# Mutating a nanobody against co-chaperonin GroES

Target, co-chaperonin GroES from Planctomycetota: MATATKKKKAKSGTKLQPLGDRVVLQREESEDKTAGGILLPDAAQDKPARGTIVSVGDGRLLEDGTRSELQVKTGDHVIFSSYAGETFTVNDDELLLMREDDILAVIED

Starting nanobody: QLQLVESGGGLVQAGGSMRLSCAASRNVYTYSVGWHRQAPGKQRELVAKIFISSIKYADSVKGRFTISRDNTKNTVYLQMNSLKVEDTAVYYCAAFDYVDLAEYWGQGTQVTVSS

Backbone model:
């Protein structure tokens, strides 16, 4: 029986934590490609983008000291405005950071 | 905490096929999960990885290896076809958690391709 080896190299206290009502997600690759893998013109790609939530913020701090809960959670498959968010790279993977308001719908499977 | 268990390694003749499995102790859908390999005297190299909808392969295995997953079983697979002697290595499953910026590794499984 093979034994699993746990290995964690994260620094103490280091994590990727979106602030407030922000979320981190991965954009799903567009399916609108020609038979050579060439992407279709932008007009054919105006439809909203899809993605999967990777992490969520703690919620926006309200005046009464409580935090509003986000309506999305890690693992949710979502539709969002195709031009929304800021891209950044972690572990050679491109991610998006955006506000929850940029998320249009949760796809429930 | 997260545990990864590889299986499926062994001996195979050149030109043959083999499928490796990496079973995770919990859901890793939002992790980057991949296979790395290390031949004796060589540096460990990425073979393939899957992150949600993104799949990447090393050039040396494109067209021969396929990474896939079954989220209902928390398992990631590496189907290796048209195996060559130079594919001989210890193959490791690794997962990267974007929340904790943490990397997890299995213990490895030996793949030996004989001529």

Every structure and binding outcome here comes from a computed prediction of the interface, not from measurement.

## 1. Positions 53 and 102

Tyrosine in place of Ser53 in CDR2, with glutamine in place of Ala102 in CDR3 (numbering each chain sequentially), is predicted to be beneficial. Ser53 reaches only target Gln26. Tyr53 keeps the backbone hydrogen bond to that residue, lays its ring against target Gln26, Arg27, Glu28, Gly51 and Thr52, and hydrogen-bonds to Thr52. Position 102 only grazes the target in either form, so tyrosine is the likelier contributor, though it is not tested alone. Both mutations enter the baseline.

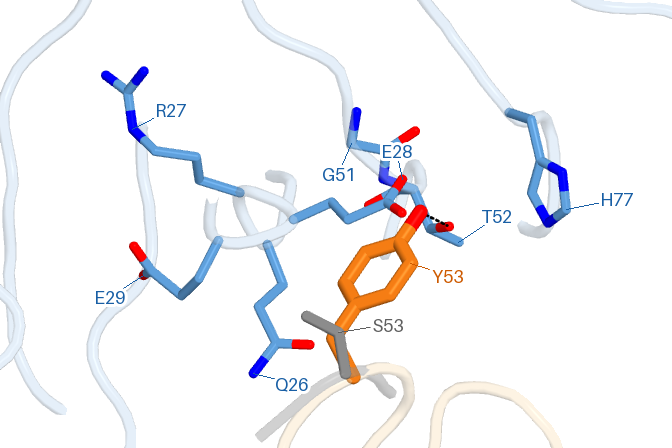
Tyrosine (orange) in place of Ser53 (gray), with target Gln26, Arg27, Glu28 and Thr52 in blue. The close-ups each come from a single predicted structure, whose polar contacts are dashed; the discussion ignores those that don't recur across predictions.

## 2. Positions 29 and 98

With histidine in place of Tyr29 in CDR1 and arginine in place of Tyr98 in CDR3, predicted affinity decreases sharply. In the baseline, Tyr29 rests on target Thr52, while Tyr98 sits among target Val54, Val90 and Leu95 and hydrogen-bonds to Asp93. The variant cannot be placed reliably, so its contacts are unknown. A charge may suit those nonpolar neighbours poorly, but either mutation could be responsible. Neither is kept.

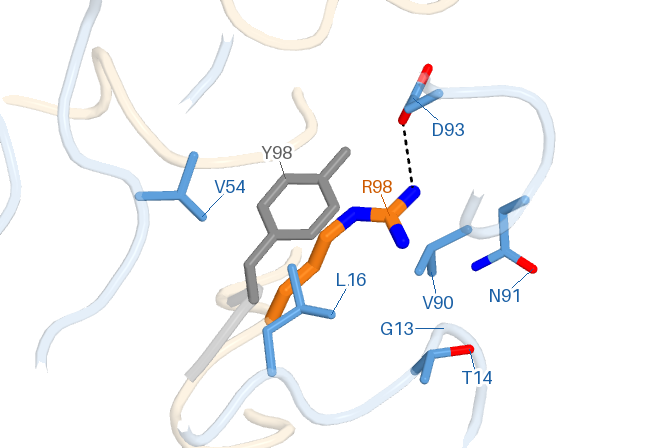
Arginine in place of Tyr98, with target Val54, Val90, Asn91 and Asp93.

## 3. Position 30

Isoleucine in place of Thr30 in CDR1 is predicted to be neutral. Threonine touches target Val54 and Thr74, whereas isoleucine retains only Thr74. The more hydrophobic side chain finds no new partner, and the baseline stands.

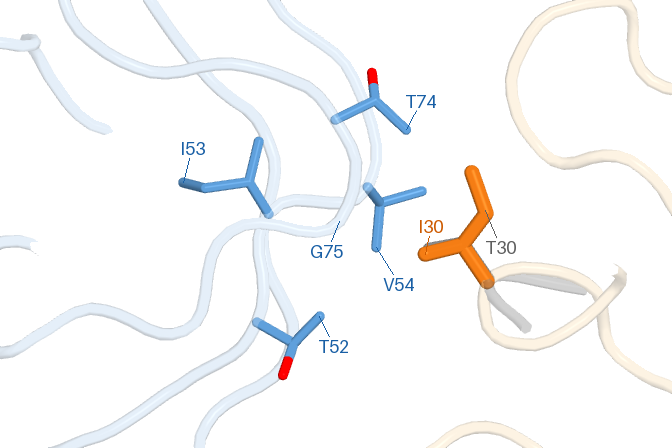
Isoleucine in place of Thr30, with target Val54, Thr74 and Gly75.

## 4. Position 98

Leucine in place of Tyr98 is expected to hurt. It preserves the contact with target Val90 but gives up Val54, Asn91, Leu95 and the hydrogen-bonded Asp93. Nearby, binder Phe96 and Leu101 also lose some packing. Hydrophobicity alone seems insufficient here: the site appears to use both tyrosine's reach and its hydroxyl. Tyr98 stays.

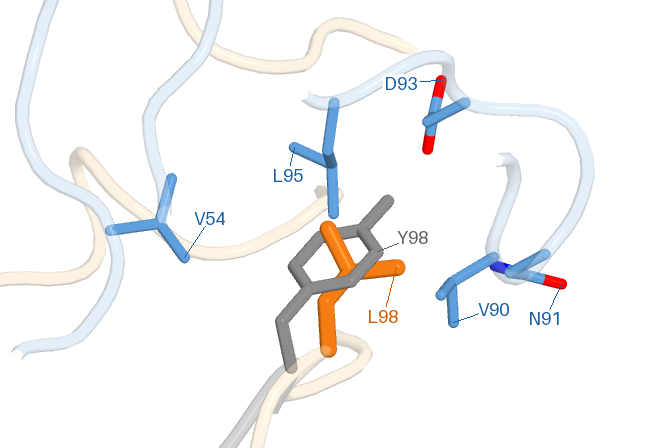
Leucine in place of Tyr98, with target Val54, Val90, Asp93 and Leu95.

## 5. Positions 51 and 52

This variant carries isoleucine in place of Phe51 and tyrosine in place of Ile52, both in CDR2, and predicted binding is greatly reduced. Baseline Phe51 lies against target Gln26, Val54, Asp93 and Leu95, and Ile52 against target Gln26 and Thr52. No dependable arrangement emerges for the variant. Moving the aromatic bulk along the loop may spoil the fit, although the two effects cannot be separated. Both mutations are dropped.

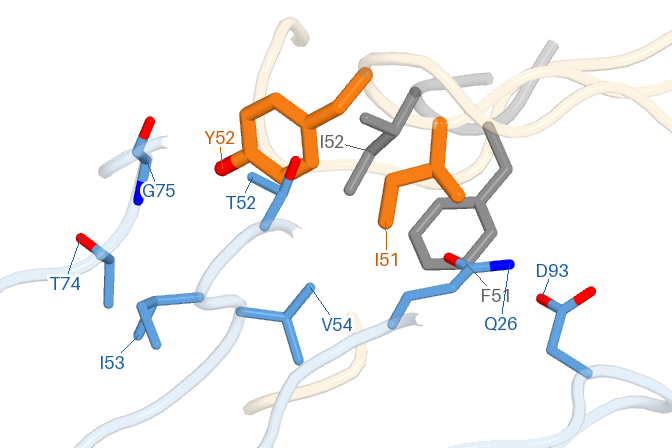
Isoleucine in place of Phe51 and tyrosine in place of Ile52, with target Gln26, Thr52, Val54 and Asp93.

## 6. Positions 53 and 99

Phenylalanine in place of Tyr53, with proline in place of Val99 in CDR3, is predicted to be deleterious. Lacking the hydroxyl, Phe53 loses the hydrogen bonds to target Thr52, and its packing shrinks to Glu28. Pro99 retains valine's backbone hydrogen bond with target Leu16. This suggests that the hydroxyl holds the ring in position, though proline's rigidity could also matter. The baseline is retained.

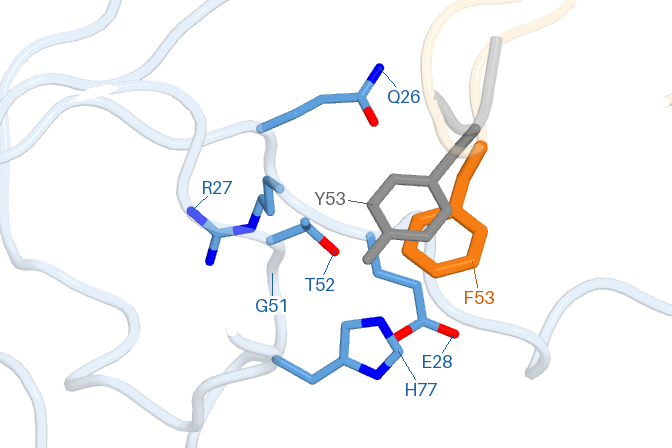
Phenylalanine in place of Tyr53, with target Gln26, Glu28 and Thr52.

## 7. Position 51

Aspartate in place of Phe51 is expected to hurt badly. The ring's contacts with target Gln26, Val54, Asp93 and Leu95 disappear, and the new carboxylate sits close to that of Asp93. Lost packing and repulsion between negative charges probably both contribute. Phe51 remains in the baseline.

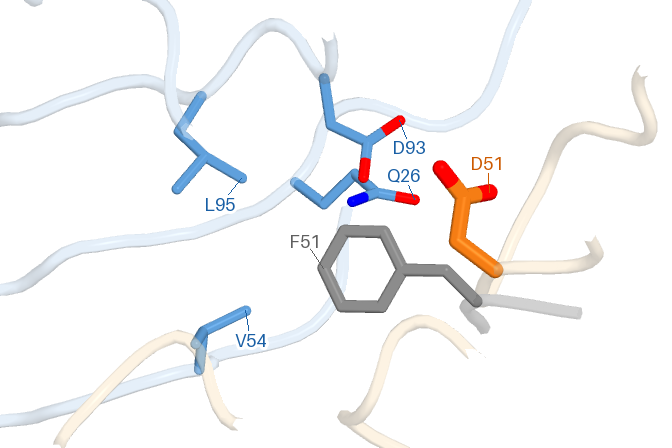
Aspartate in place of Phe51, with target Gln26, Val54, Asp93 and Leu95.

## 8. Positions 30 and 101

With leucine in place of Thr30 and histidine in place of Leu101 in CDR3, predicted affinity increases. Leu30 keeps target Thr74 and trades Val54 for Gly75. His101 stays against target Thr14 and Lys15, leaves Leu16 and gains a backbone hydrogen bond to Ser12. A polar ring may suit this largely polar loop.

The whole nanobody also shifts: its Ser54 now hydrogen-bonds to target Asp93 and its Phe96 meets target Thr14, while its Tyr29, Phe51 and Ile52 shed some packing. The gain cannot be assigned to either mutation, and both join the baseline.

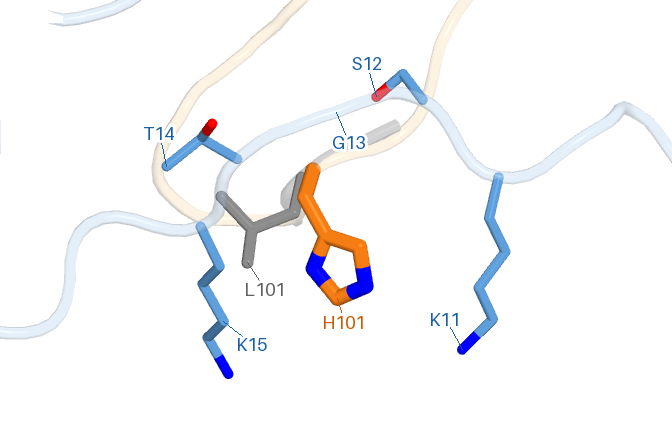
Histidine in place of Leu101, with the earlier binder overlaid on the new pose beside target Ser12, Thr14 and Lys15.

## 9. Positions 53 and 102

Glycine in place of Tyr53, with alanine in place of Gln102, is predicted to be strongly deleterious. Gly53 still makes the backbone hydrogen bond to target Gln26, but all the ring packing and the bonds to target Thr52 vanish. Glycine may also loosen CDR2. Position 102 loses only a glancing contact with target Ser12, so the missing tyrosine is the more plausible cause. Neither mutation is carried forward.

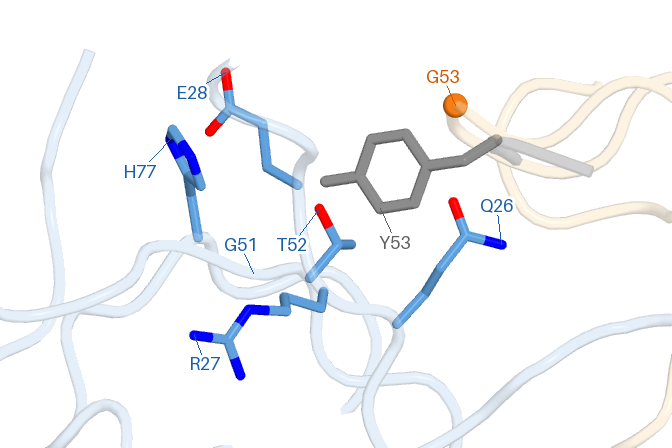
Glycine in place of Tyr53, with target Gln26, Arg27, Glu28 and Thr52.

## 10. Position 51

With glutamine in place of Phe51, predicted binding is much reduced. Glutamine still touches target Gln26 and Asp93 but not Val54, and binder Ser54 loses its side-chain hydrogen bonds. Since a neutral polar residue fares poorly, as aspartate does, charge repulsion is unlikely to be the whole explanation at this position. The site seems to need the nonpolar ring, which the baseline keeps.

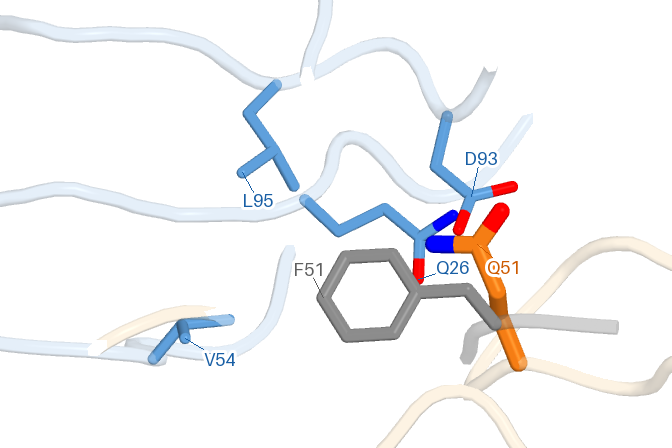
Glutamine in place of Phe51, with target Gln26, Val54 and Asp93.

## 11. Positions 53 and 101

Serine in place of Tyr53 and leucine in place of His101, both returns to the starting residue, are together expected to hurt considerably. Ser53 offers only a hydrogen bond to target Gln26. Leu101 regains target Leu16 but loses the bond to Ser12, and the nanobody settles differently. The result fits a role for Tyr53, His101 or both in the earlier gains. The baseline holds.

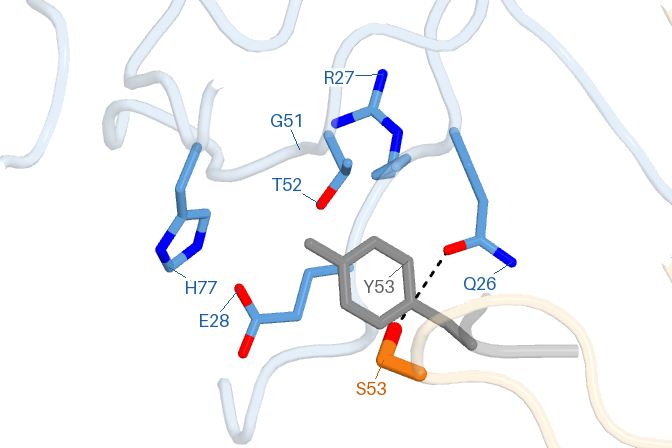
Serine in place of Tyr53, with target Gln26, Glu28 and Thr52.

## 12. Position 104

Glutamine in place of Tyr104, at the end of CDR3, leaves predicted binding essentially unchanged. Neither side chain makes lasting contact with the target. Binder His101 loses its backbone hydrogen bond to target Ser12 at no evident cost, suggesting that this bond is dispensable. The mutation is not adopted.

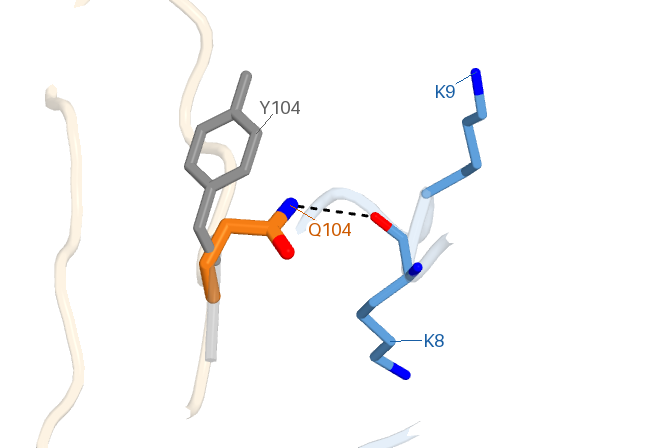
Glutamine in place of Tyr104, with target Lys8 and Lys9.

## 13. Position 54

Arginine in place of Ser54 in CDR2 is expected to help. Serine hydrogen-bonds to target Gln26 and Asp93. Arginine exchanges these for a hydrogen bond to the backbone of target Arg27, plus packing and a salt bridge with target Glu29. Binder Phe51 and Ile52 also regain contacts with target Gln26. The long, positive side chain probably helps by reaching an acidic residue that serine cannot. Arg54 enters the baseline.

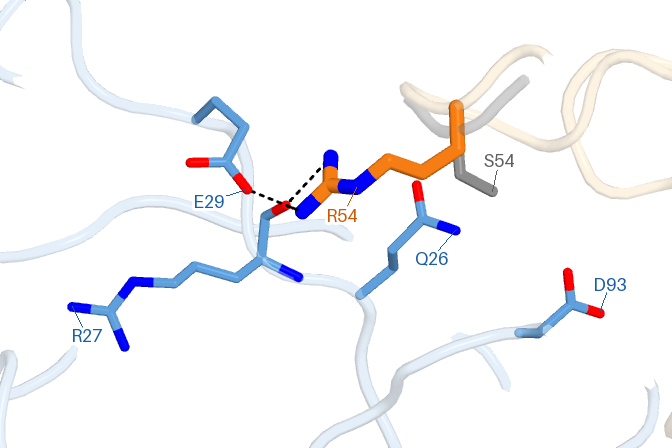
Arginine in place of Ser54, with target Gln26, Arg27, Glu29 and Asp93.

## 14. Positions 53 and 96

With leucine in place of Tyr53 and threonine in place of Phe96 in CDR3, predicted affinity decreases steeply. Leu53 behaves like the earlier phenylalanine, keeping only the backbone bond to target Gln26 and contact with Glu28. Thr96 loses the ring's packing against target Gly13 and Thr14 and merely brushes Asn91. Both losses may contribute, and the variant is set aside.

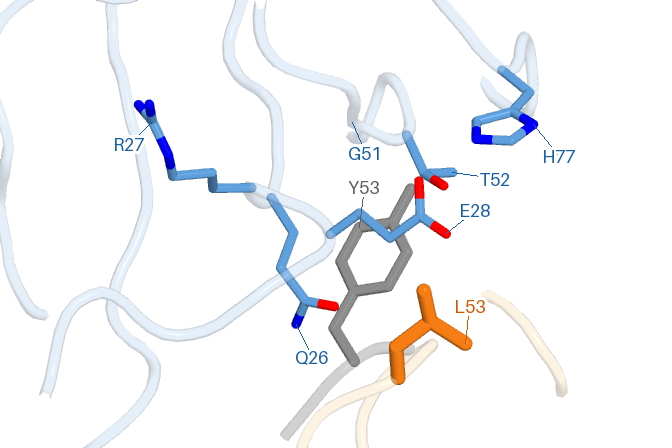
Leucine in place of Tyr53, with target Gln26, Glu28 and Thr52.

## 15. Positions 96 and 103

Methionine in place of Phe96, with lysine in place of Glu103 in CDR3, is predicted to be neutral. Methionine covers target Gly13 and Thr14 as phenylalanine does, so a sizeable nonpolar side chain may suffice there. Lys103 touches target Ser12, where glutamate has no stable contact, while binder Val99 loses target Ser55. The baseline does not change.

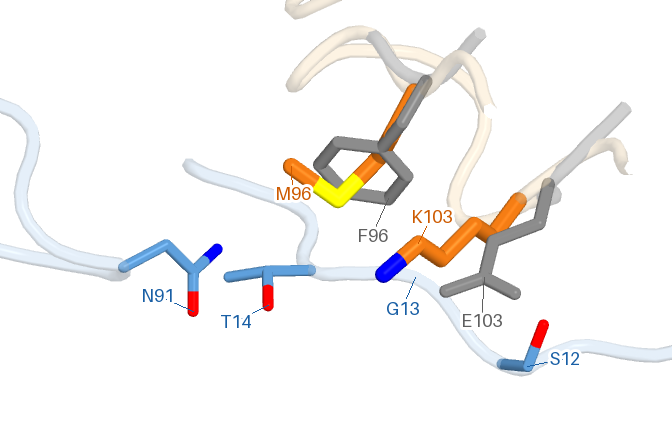
Methionine in place of Phe96 and lysine in place of Glu103, with target Ser12, Gly13 and Thr14.

## 16. Positions 29 and 98

Aspartate in place of Tyr29, with isoleucine in place of Tyr98, is predicted to be highly deleterious. In this baseline, Tyr98 lies against target Thr14, Leu16, Val54 and Val90 and hydrogen-bonds to Leu16, Val90, Asn91 and Asp93. Ile98 only touches target Val90 and Asp93. The nanobody moves, and its Phe96 leaves target Gly13 and Thr14. Position 29 loses just a faint contact with target Thr52, making position 98 the likelier cause. Neither mutation is kept.

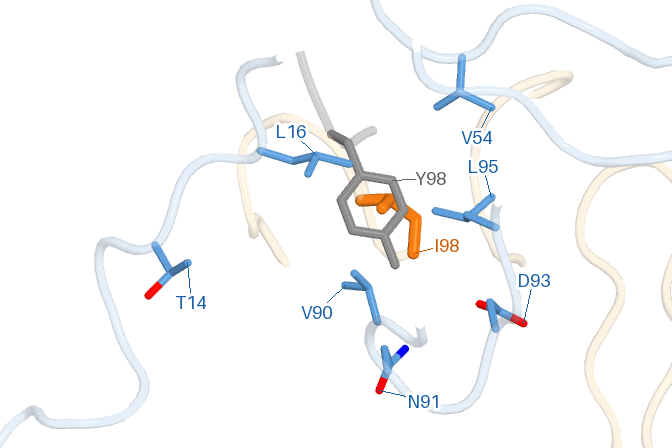
Isoleucine in place of Tyr98, with target Leu16, Val54, Val90, Asn91 and Asp93.

## The final design and what the target favors

Best design overall: QLQLVESGGGLVQAGGSMRLSCAASRNVYLYSVGWHRQAPGKQRELVAKIFIYRIKYADSVKGRFTISRDNTKNTVYLQMNSLKVEDTAVYYCAAFDYVDHQEYWGQGTQVTVSS

It carries Leu30, Tyr53, Arg54, His101 and Gln102. Predicted binding is greatly improved over the start, and the interface is modelled with confidence.

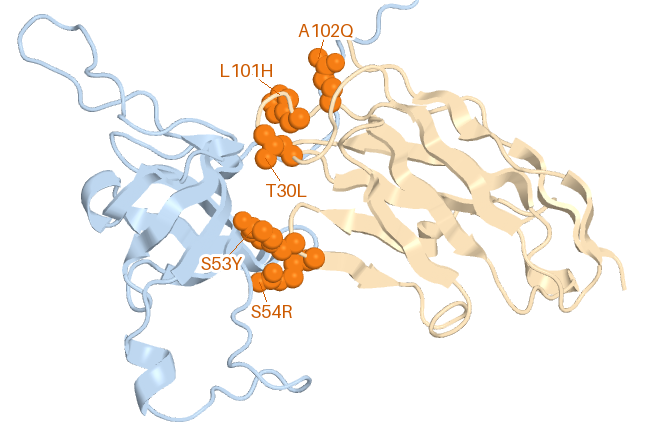
The final complex, with the target in pale blue, the binder in pale orange and side chains that differ from the start as orange spheres.

The predictions favor an interface carried by aromatic residues at binder positions 51, 53 and 98. Phe51 supplies a nonpolar ring against target Val54. Tyr98 combines packing around target Val54 and Val90 with hydrogen bonds to Asn91 and Asp93. Tyr53 covers target Gln26 to Glu28 and bonds to Thr52, although its support comes entirely from paired mutations.

Around this core, the predictions favor a long, positive side chain at binder position 54 to meet target Glu29. Binder Lys49 likewise pairs with target Asp93, but is never varied. Leu30 and His101 are favored together, and position 96 appears to accept phenylalanine or methionine. Binder positions 102 to 104 seem to matter little.

The changes to avoid, by these predictions, are acidic or polar residues at position 51, aliphatic replacements for Tyr98, and anything that removes the ring or hydroxyl of Tyr53.